The antibody Fv in these designs covered a surface made mostly of strands, with loops at its edges, on a DUF5666 domain-containing protein from Prauserella. That surface mixed hydrophobic side chains with acidic and other polar ones.

Target sequence, possibly one domain of the protein: MGFLGRLFGNKASAQPAGPAGVTRAGAEVIRVEDTHVISGVGVTVTGPLTLPVHVGENLDVSQDGKQRSLRVTGILVDQQQVDSAVPGTKVAMMLSSPQLGTI

Starting Fv: VH: QVQLKESGPGLVAPSQSLSITCTVSGFSLTKYNIHWVRQPPGKGLEWLGMMTAGGNTYYNSALKSRLSISKDNSKSQVFLKMNSLQTDDTAMYYCASSRPAMLGTPEYWGQGTSVTVSS VL: DIVMTQSPSSLAMSVGQKVTMNCKSSQSLLFSILGVDLLAWYQQKPGQSPKLLIYFASYRYSGVPDRFIGSGSGTDFTLTISSVEAEDLADYFCQQNLEPPHTFGGGTKVEIK

Predicted starting complex, target first:
Amino acid sequence: MGFLGRLFGNKASAQPAGPAGVTRAGAEVIRVEDTHVISGVGVTVTGPLTLPVHVGENLDVSQDGKQRSLRVTGILVDQQQVDSAVPGTKVAMMLSSPQLGTI
Amino acid sequence: QVQLKESGPGLVAPSQSLSITCTVSGFSLTKYNIHWVRQPPGKGLEWLGMMTAGGNTYYNSALKSRLSISKDNSKSQVFLKMNSLQTDDTAMYYCASSRPAMLGTPEYWGQGTSVTVSS
Amino acid sequence: DIVMTQSPSSLAMSVGQKVTMNCKSSQSLLFSILGVDLLAWYQQKPGQSPKLLIYFASYRYSGVPDRFIGSGSGTDFTLTISSVEAEDLADYFCQQNLEPPHTFGGGTKVEIK
Repeated sequence: MGFLGRLFGNKASAQPAGPAGVTRAGAEVIRVEDTHVISGVGVTVTGPLTLPVHVGENLDVSQDGKQRSLRVTGILVDQQQVDSAVPGTKVAMMLSSPQLGTI
Repeated sequence: QVQLKESGPGLVAPSQSLSITCTVSGFSLTKYNIHWVRQPPGKGLEWLGMMTAGGNTYYNSALKSRLSISKDNSKSQVFLKMNSLQTDDTAMYYCASSRPAMLGTPEYWGQGTSVTVSS
Repeated sequence: DIVMTQSPSSLAMSVGQKVTMNCKSSQSLLFSILGVDLLAWYQQKPGQSPKLLIYFASYRYSGVPDRFIGSGSGTDFTLTISSVEAEDLADYFCQQNLEPPHTFGGGTKVEIK
């Protein structure tokens, strides 16, 4: 959680410094159109999915050559929460540290 | 650069319909949500409704029967229609954009267009 | 619908004084998925459109001076101007963005005496 502020900017910054990609085992999951870093909490990424996603899974988030595993804590389709979404769906996907979501 | 501009009729007679156009530039209507907000003279802000990037609409509960929001993505325009106008519909009408990544928070606002409902 | 109540309705302060205004919601604004409150504050100067100051209750929007401080959680929120400036003459509105309709508070008018 603390690294999200350092990786994507601090709490006082609204400018997205967002991830270059979100992948599962090297395969693109979402074509990232926009990001928003919530310092101390996580990151929201938006765009059309290229692979299916589920709440609770871990995805690799990359920026500036650094990669971190983050958990999908939520998925919104047109402001409505869903448990999963299929490729082609435009989503807002929320990602945070898996510390609380680890088995 | 993100810009929004409202265009409306200025003066409307009671019982008639209002049509206002929000023209946007610097972003795509397929990626951003558009809110409609009004402000009667000397009063506060009233949320009227929203057109989502995906084409869904949400309306103010009290005004829902009189409101319609539509858009034309290719023209970068969002349209507000309000039926059965009365004098208390006199207000400044604004459109504002929000990014889904900011969970629906209105971020950029137009300058507004004044609508007076008078006989 | 979530009702938003602001207080006071107006206040007057001298330059350099601390301004505090409150916003109360009829139900919690906590977005549990992220643990943030979906409350925004806007500044509207005379004759102008609203301008976003604070989002998610406590995050300053880009370009907003450090003197604007958002705080609170759940149903009780505060906007503080730590040392008010002459250009802070405006109406201030809170808004909830948890669910449609995205309701506003009635506003607080800040005057500089």

All structures and outcomes were computed, so experiments might find different effects on binding. Numbering runs sequentially along each chain, and antibody residues are marked VH or VL. Each design was built on and compared with the best so far, called the reference, which was initially the starting Fv.

## Design 1: Three aromatics

VH Arg99Tyr + VL Ser58Phe + VL Tyr59Phe replaced three polar contacts. In CDR-H3, Arg99 formed a salt bridge with target Asp34 and a hydrogen bond to the Thr35 backbone. In CDR-L2, Ser58 hydrogen-bonded to target Lys11, while Tyr59 lay against Lys11, Ile38 and Ser39, bonding to the last one's backbone.

Predicted affinity decreased sharply, and no reliable pose emerged. Losing the salt bridge may have contributed, since tyrosine carries no positive charge.

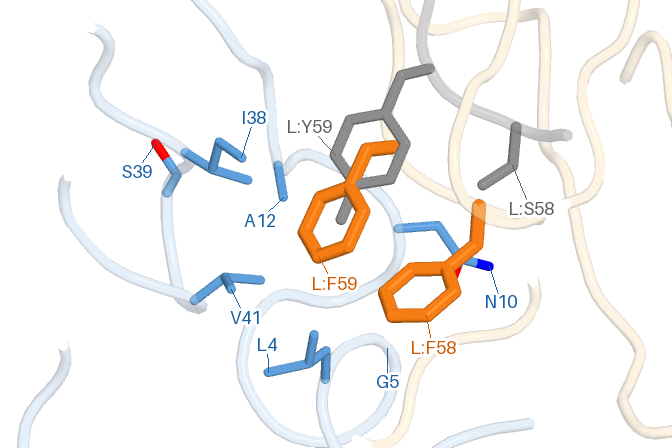
VL Tyr59Phe and Ser58Phe near target Lys11's neighbours Asn10 and Ala12, plus Ile38 and Ser39, with old side chains gray, new ones orange and target residues blue. These views use one predicted model apiece and draw its polar contacts as dashes; the text follows the consensus of the predictions, so the two can differ.

## Design 2: Glutamines in CDR-L2

VL Phe56Gln + Tyr59Gln removed two rings that rested on target Ile38. The design was far inferior by the score, and its placement was uncertain. Flexible, polar glutamines would probably cover an isoleucine less well than a pair of aromatics.

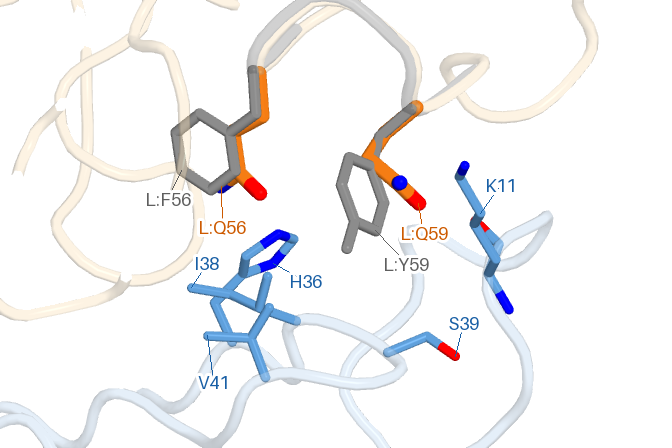
VL Tyr59Gln and Phe56Gln overlaid on the reference pose, with target Lys11, His36, Ile38 and Ser39.

## Design 3: CDR-H1, L1 and L2

In VH Lys31Tyr + VL Leu34Ile + VL Tyr59Gln, the outgoing Lys31 touched target Glu33, Leu34 touched Val41 and Met94, and Tyr59 spanned Lys11, Ile38 and Ser39.

Predicted affinity was about unchanged. VH Tyr31 hydrogen-bonded to target Glu33 and reached Lys90, VL Ile34 kept the leucine's partners, and VL Gln59 held only Ser39. Glutamine was thus tolerable here, pointing to Phe56Gln, or the loss of both rings, as the trouble in design 2.

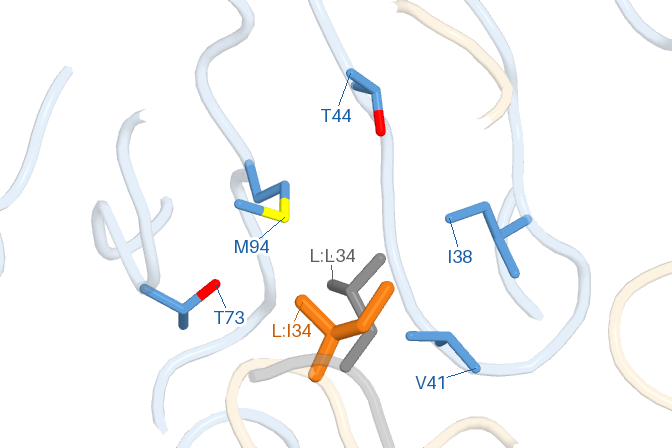
VL Leu34Ile among target Ile38, Val41, Thr44, Thr73 and Met94.

## Design 4: Resizing VL side chains

VL Phe31Thr + Leu34Tyr + Tyr59Trp altered Phe31, which lay on target Leu76 and Met94, its CDR-L1 neighbour on Val41 and Met94, and the tyrosine beside Ser39. The predicted effect was strongly negative, with no dependable pose. Shrinking one side chain and enlarging another may have spoiled the fit around target Met94.

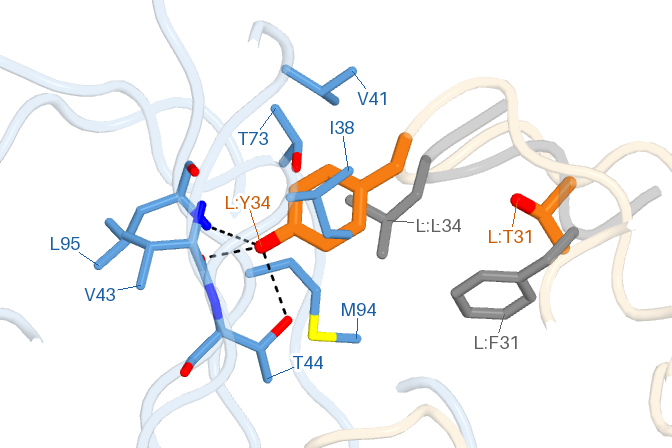
VL Leu34Tyr and Phe31Thr around target Val41, Thr44 and Met94.

## Design 5: Both CDR3 loops

VH Gly104Asn + VL Glu99Gln + VL His102Tyr changed two residues without steady target contacts and a histidine that grazed target Gln79. Predicted affinity increased, and this became the reference.

VH Asn104 hydrogen-bonded to target Gln79, while the VL substitutions added no contacts of their own. Packing also grew around target Asp78, Gln79 and Ile38, though contacts with Thr35 disappeared. The new bond plausibly helped, but no substitution was tested alone.

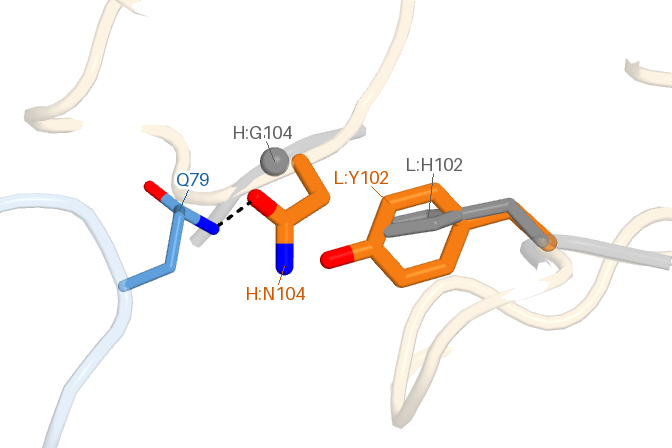
VH Gly104Asn and VL His102Tyr beside target Gln79.

## Design 6: Hydrogen-bonding positions

VH Thr52Asp + VH Asn104Tyr + VL Tyr55Lys exchanged residues bonded to target Asp78, Gln79 and His36, respectively. The framework residue Tyr55 also touched Ala14.

By the score, the design was much inferior, and it could not be placed with confidence. An aspartate facing target Asp78 might have repelled it, although the other substitutions could also have mattered.

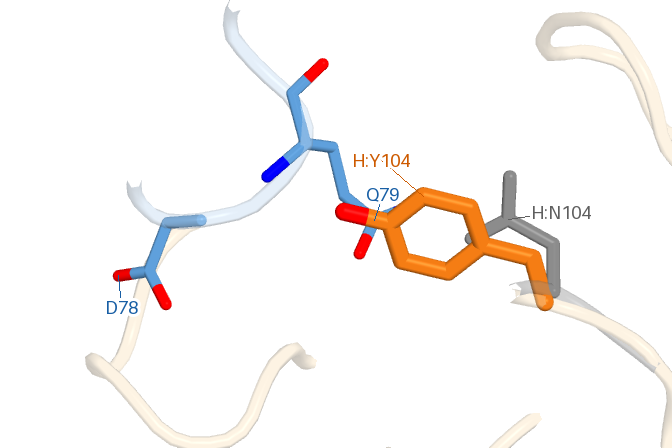
VH Asn104Tyr overlaid on the reference pose, with target Asp78 and Gln79.

## Design 7: CDR-H1, H3 and L1

The substitutions were VH Thr30Phe + VH Leu103Ile + VL Ile33Asp. Thr30 bonded through its backbone to target Lys90, Leu103 brushed Leu76 and Met94, and Ile33 nestled against Thr73, Gly74, Gln81 and Met94.

Predicted affinity decreased steeply, leaving no trustworthy pose. VL Asp33 was a likely contributor, because burying a carboxylate without a countercharge is costly.

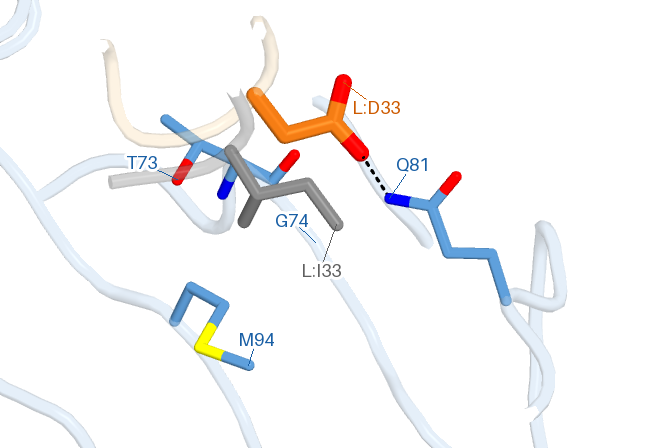
VL Ile33Asp with target Thr73, Gly74, Gln81 and Met94.

## Design 8: Moving positive charge

VH Lys31Leu + VH Arg99Tyr + VL Tyr102Lys removed the basic residues facing target Glu33 and Asp34 and put a lysine where tyrosine skimmed Gln79. The predicted effect was heavily negative, and the pose was unresolved. Arg99Tyr was shared with design 1, strengthening the suspicion that the salt bridge mattered.

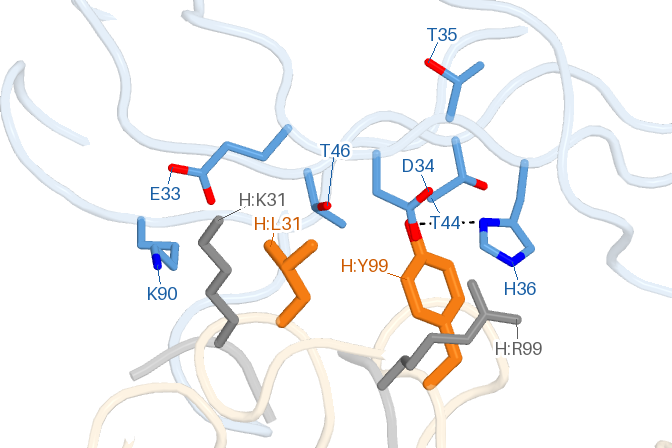
VH Arg99Tyr and Lys31Leu near target Glu33, Asp34 and Thr35.

## Design 9: An acid and a base

VH Asn56Asp + VL Tyr59Lys replaced a hydrogen-bond partner of target Asp78 and the ring over Lys11, Ile38 and Ser39. This design was far inferior by the score.

The Fv adopted a different pose, with VH Asp56 lacking steady contacts and VL Lys59 against target Gln79. Both new residues would have met like charges in the original pose, which may explain the move.

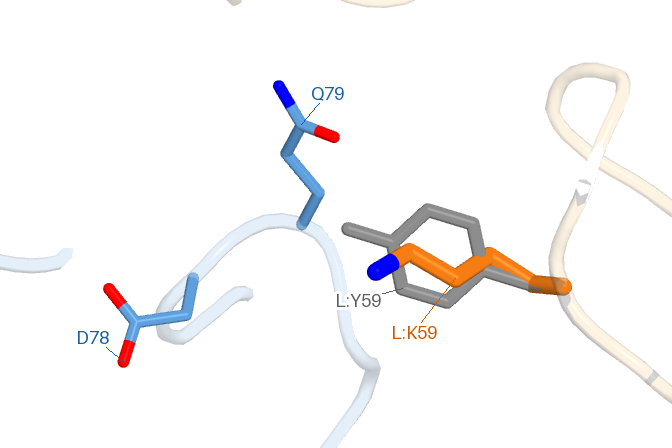
VL Tyr59Lys in an overlay of the two models, with target Asp78 and Gln79.

## Design 10: Two rings on VL

VL Leu34Tyr + Tyr59Phe enlarged the leucine on target Ile38, Val41 and Met94 and removed the hydroxyl from the tyrosine bonded to Ser39. A large decrease in predicted affinity followed.

VL Tyr34 kept the packing and added hydrogen bonds to target Thr44 and the Val43 and Leu95 backbones. VL Phe59 retained only Ile38, and VH Asn104 lost its bond to Gln79. The added bonds did not rescue the design, perhaps because the bulky tyrosine shifted the fit.

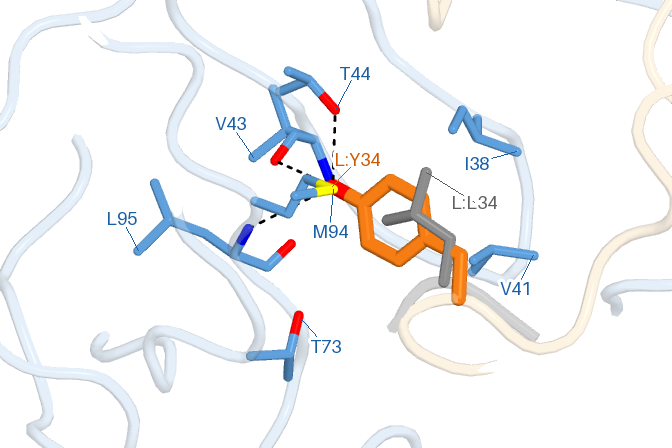
VL Leu34Tyr among target Ile38, Val41, Val43, Thr44, Met94 and Leu95.

## Design 11: CDR-H1 and H2

Of the residues changed by VH Lys31Arg + Tyr32His + Ala53Ser, only the lysine steadily touched the target, at Glu33. The design was superior by the score and took over as the reference.

VH Arg31 formed a salt bridge with target Glu33, while His32 and Ser53 made no lasting contact. Arginine's broad guanidinium group suits a carboxylate, making it the likeliest, though unproven, source of the gain.

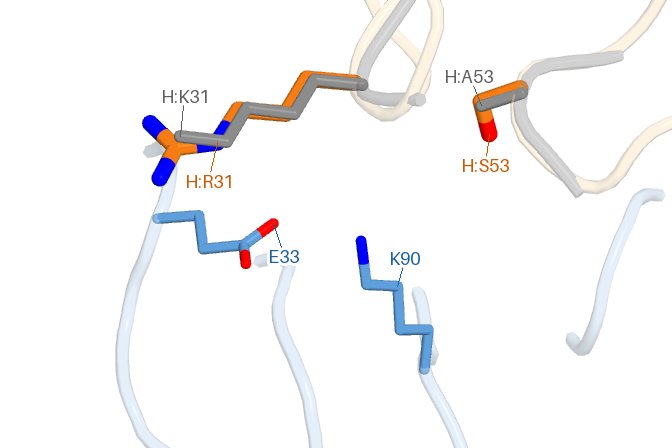
VH Lys31Arg and Ala53Ser near target Glu33 and Lys90.

## Design 12: Two amides

VH Thr30Asn + Asn104Gln changed a threonine now just grazing target Lys90 and lengthened the side chain bonded to Gln79. The predicted effect was negative. Yet VH Asn30 made a backbone hydrogen bond to Lys90, and Gln104 both bonded to and packed against Gln79, so the contacts did not explain the loss.

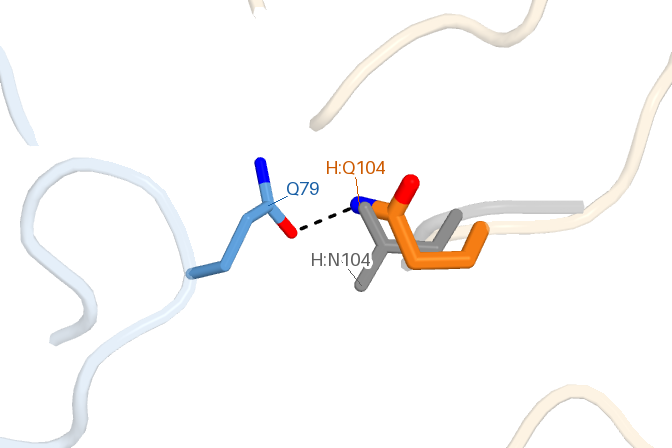
VH Asn104Gln next to target Gln79.

## Design 13: Acids on VH

VH Arg31Glu + Thr52Asp reversed the charge paired with target Glu33 and replaced a hydrogen-bond partner of Asp78. Predicted affinity decreased greatly.

The pose changed, leaving VH Glu31 faintly touching target Arg71 and VH Asp52 against Gly40. Repulsion from the two target acids was a probable cause, consistent with design 6.

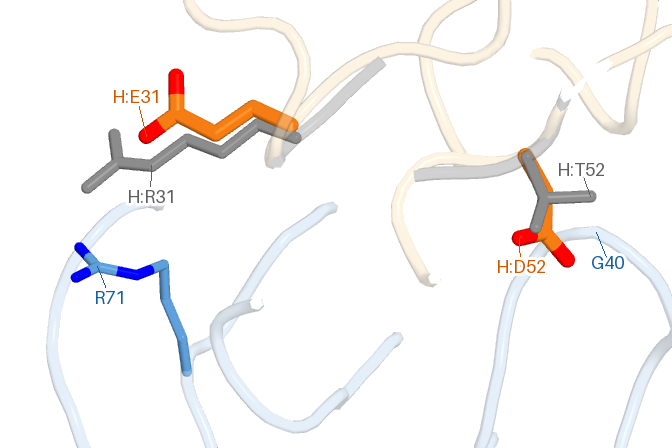
VH Thr52Asp and Arg31Glu in an overlay of the two models, with target Gly40 and Arg71.

## Design 14: All three VL loops

VL Leu34Met + Tyr59Gln + Tyr102Ser involved the leucine on target Ile38, Val41 and Met94, the tyrosine on Ile38 and Ser39, and a marginal contact with Gln79. The predicted effect was roughly neutral.

VL Met34 packed against target Val41, Gly42 and Met94, while Gln59 and Ser102 had no steady partners. VH Asn33 replaced Asn104 in bonding to Gln79. Flexible methionine apparently suited the hydrophobic patch, and Tyr59 again looked dispensable.

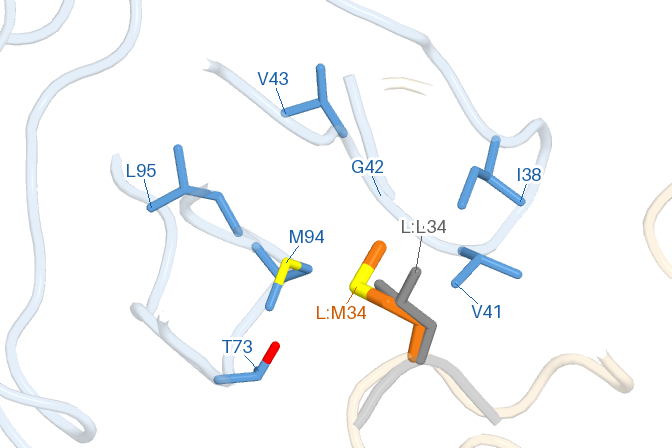
VL Leu34Met with target Ile38, Val41, Gly42 and Met94.

## Design 15: Glycine and threonine

VH Arg99Gly + VL Ser58Thr removed the side chain paired with target Asp34 and modestly enlarged a serine that no longer had a steady contact. The result was far inferior by the score, without a credible pose. With the VL change so mild, the lost salt bridge or a looser CDR-H3 was the likelier cause.

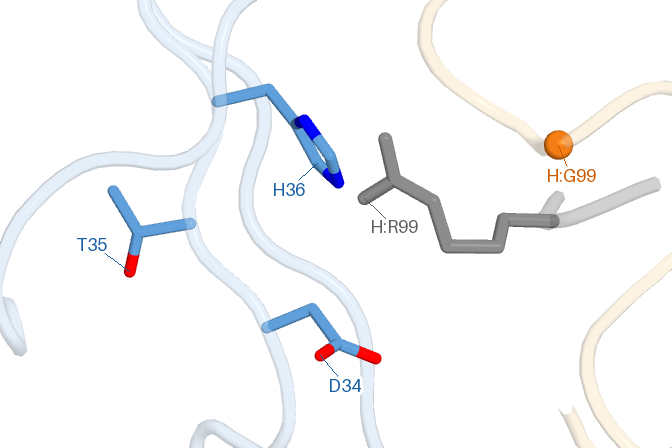
VH Arg99Gly beside target Asp34, Thr35 and His36.

## Design 16: CDR-H2 and H3

VH Gly54Ser + Leu103Ile altered light contacts, the first with target Asp78 and the second with Leu76 and Met94. Predicted affinity decreased.

Both new residues kept those faint contacts, and Ser54 also brushed target Lys90. VH Arg31 came close to the target's own Arg31, a possible repulsion, but the contacts offered no firm explanation.

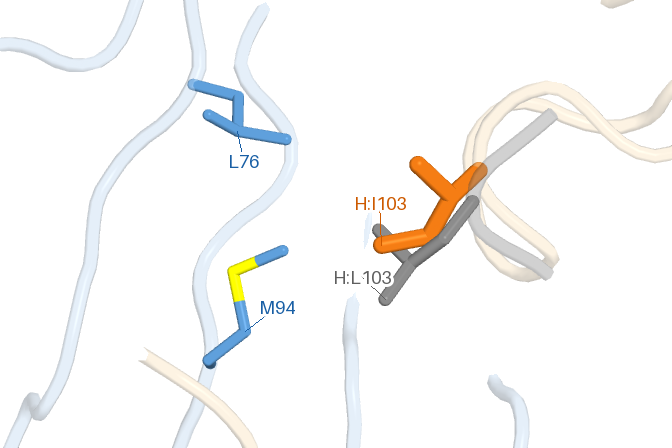
VH Leu103Ile near target Leu76 and Met94.

## Design 17: One longer side chain, two shorter

VH Asn56Glu + VL Tyr55Leu + VL Tyr102Ala replaced hydrogen-bond partners of target Asp78 and His36, along with the ring skimming Gln79. By the score, it was about level with the reference.

VH Glu56 packed against target Asp78 despite their like charges, and neither new VL residue held a steady contact. A backbone bond from VH Gly54 to Asp78 and packing of VL Phe56 on His36 may have compensated. An acid here was therefore tolerable, so charge alone at this position seemed insufficient to explain design 9.

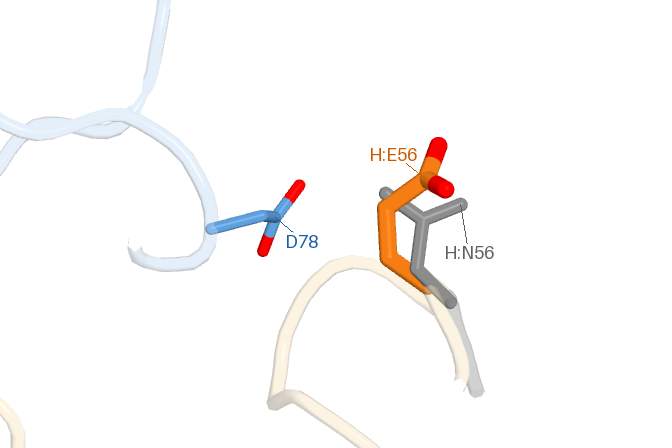
VH Asn56Glu beside target Asp78.

## Design 18: The CDR-H3 prolines

VH Pro100Val + Pro106Leu replaced one proline that lightly touched target Thr46 and Ala92 and another with no steady contact. The predicted effect was positive, and the design became the reference.

VH Val100 packed on target Thr46, while Leu106 had no lasting partner. Valine's branched side chain may have fitted the threonine better, or removing the prolines may have let the loop settle.

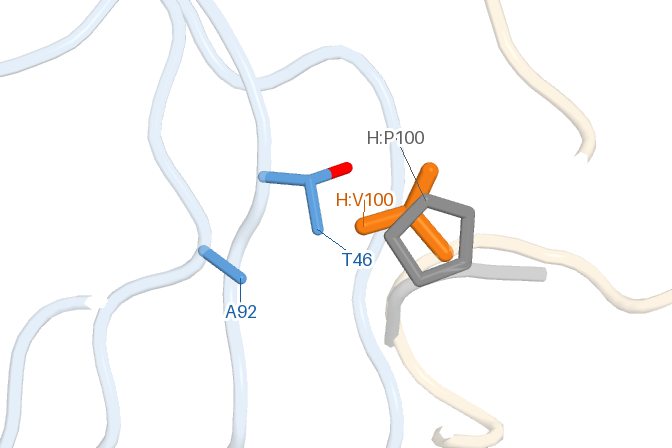
VH Pro100Val with target Thr46 and Ala92.

## What the predictions favored

Design 18 was the best overall, far superior to the start by the score and with a confidently modelled interface. It carried VH Lys31Arg + Tyr32His + Ala53Ser + Pro100Val + Gly104Asn + Pro106Leu and VL Glu99Gln + His102Tyr.

Final Fv: VH: QVQLKESGPGLVAPSQSLSITCTVSGFSLTRHNIHWVRQPPGKGLEWLGMMTSGGNTYYNSALKSRLSISKDNSKSQVFLKMNSLQTDDTAMYYCASSRVAMLNTLEYWGQGTSVTVSS VL: DIVMTQSPSSLAMSVGQKVTMNCKSSQSLLFSILGVDLLAWYQQKPGQSPKLLIYFASYRYSGVPDRFIGSGSGTDFTLTISSVEAEDLADYFCQQNLQPPYTFGGGTKVEIK

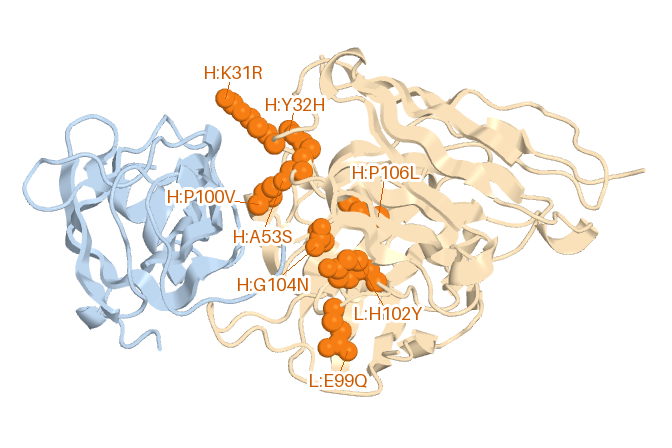
The final complex, with the target pale blue, the Fv pale orange and side chains that differ from the start as orange spheres.

Because substitutions came in groups, preferences at single positions remained inferences. The predictions favored arginines at VH 31 and 99, facing target Glu33 and Asp34. Near target Asp78 and Gln79, they favored compact, neutral polar residues: VH Thr52, Asn56 and Asn104. VH Val100 suited target Thr46.

The hydrophobic surface around target Ile38, Val41 and Met94 was best served by VL Phe31, Ile33 and Phe56, with leucine, isoleucine or methionine at VL 34. VL 55 and 102 tolerated smaller residues, and VL 59 accepted glutamine while Phe56 remained.

The changes to avoid, on these predictions, were replacing VH Arg99, placing acids at VH 31, VH 52 or VL 33, putting tyrosine at VL 34, and removing both CDR-L2 rings together.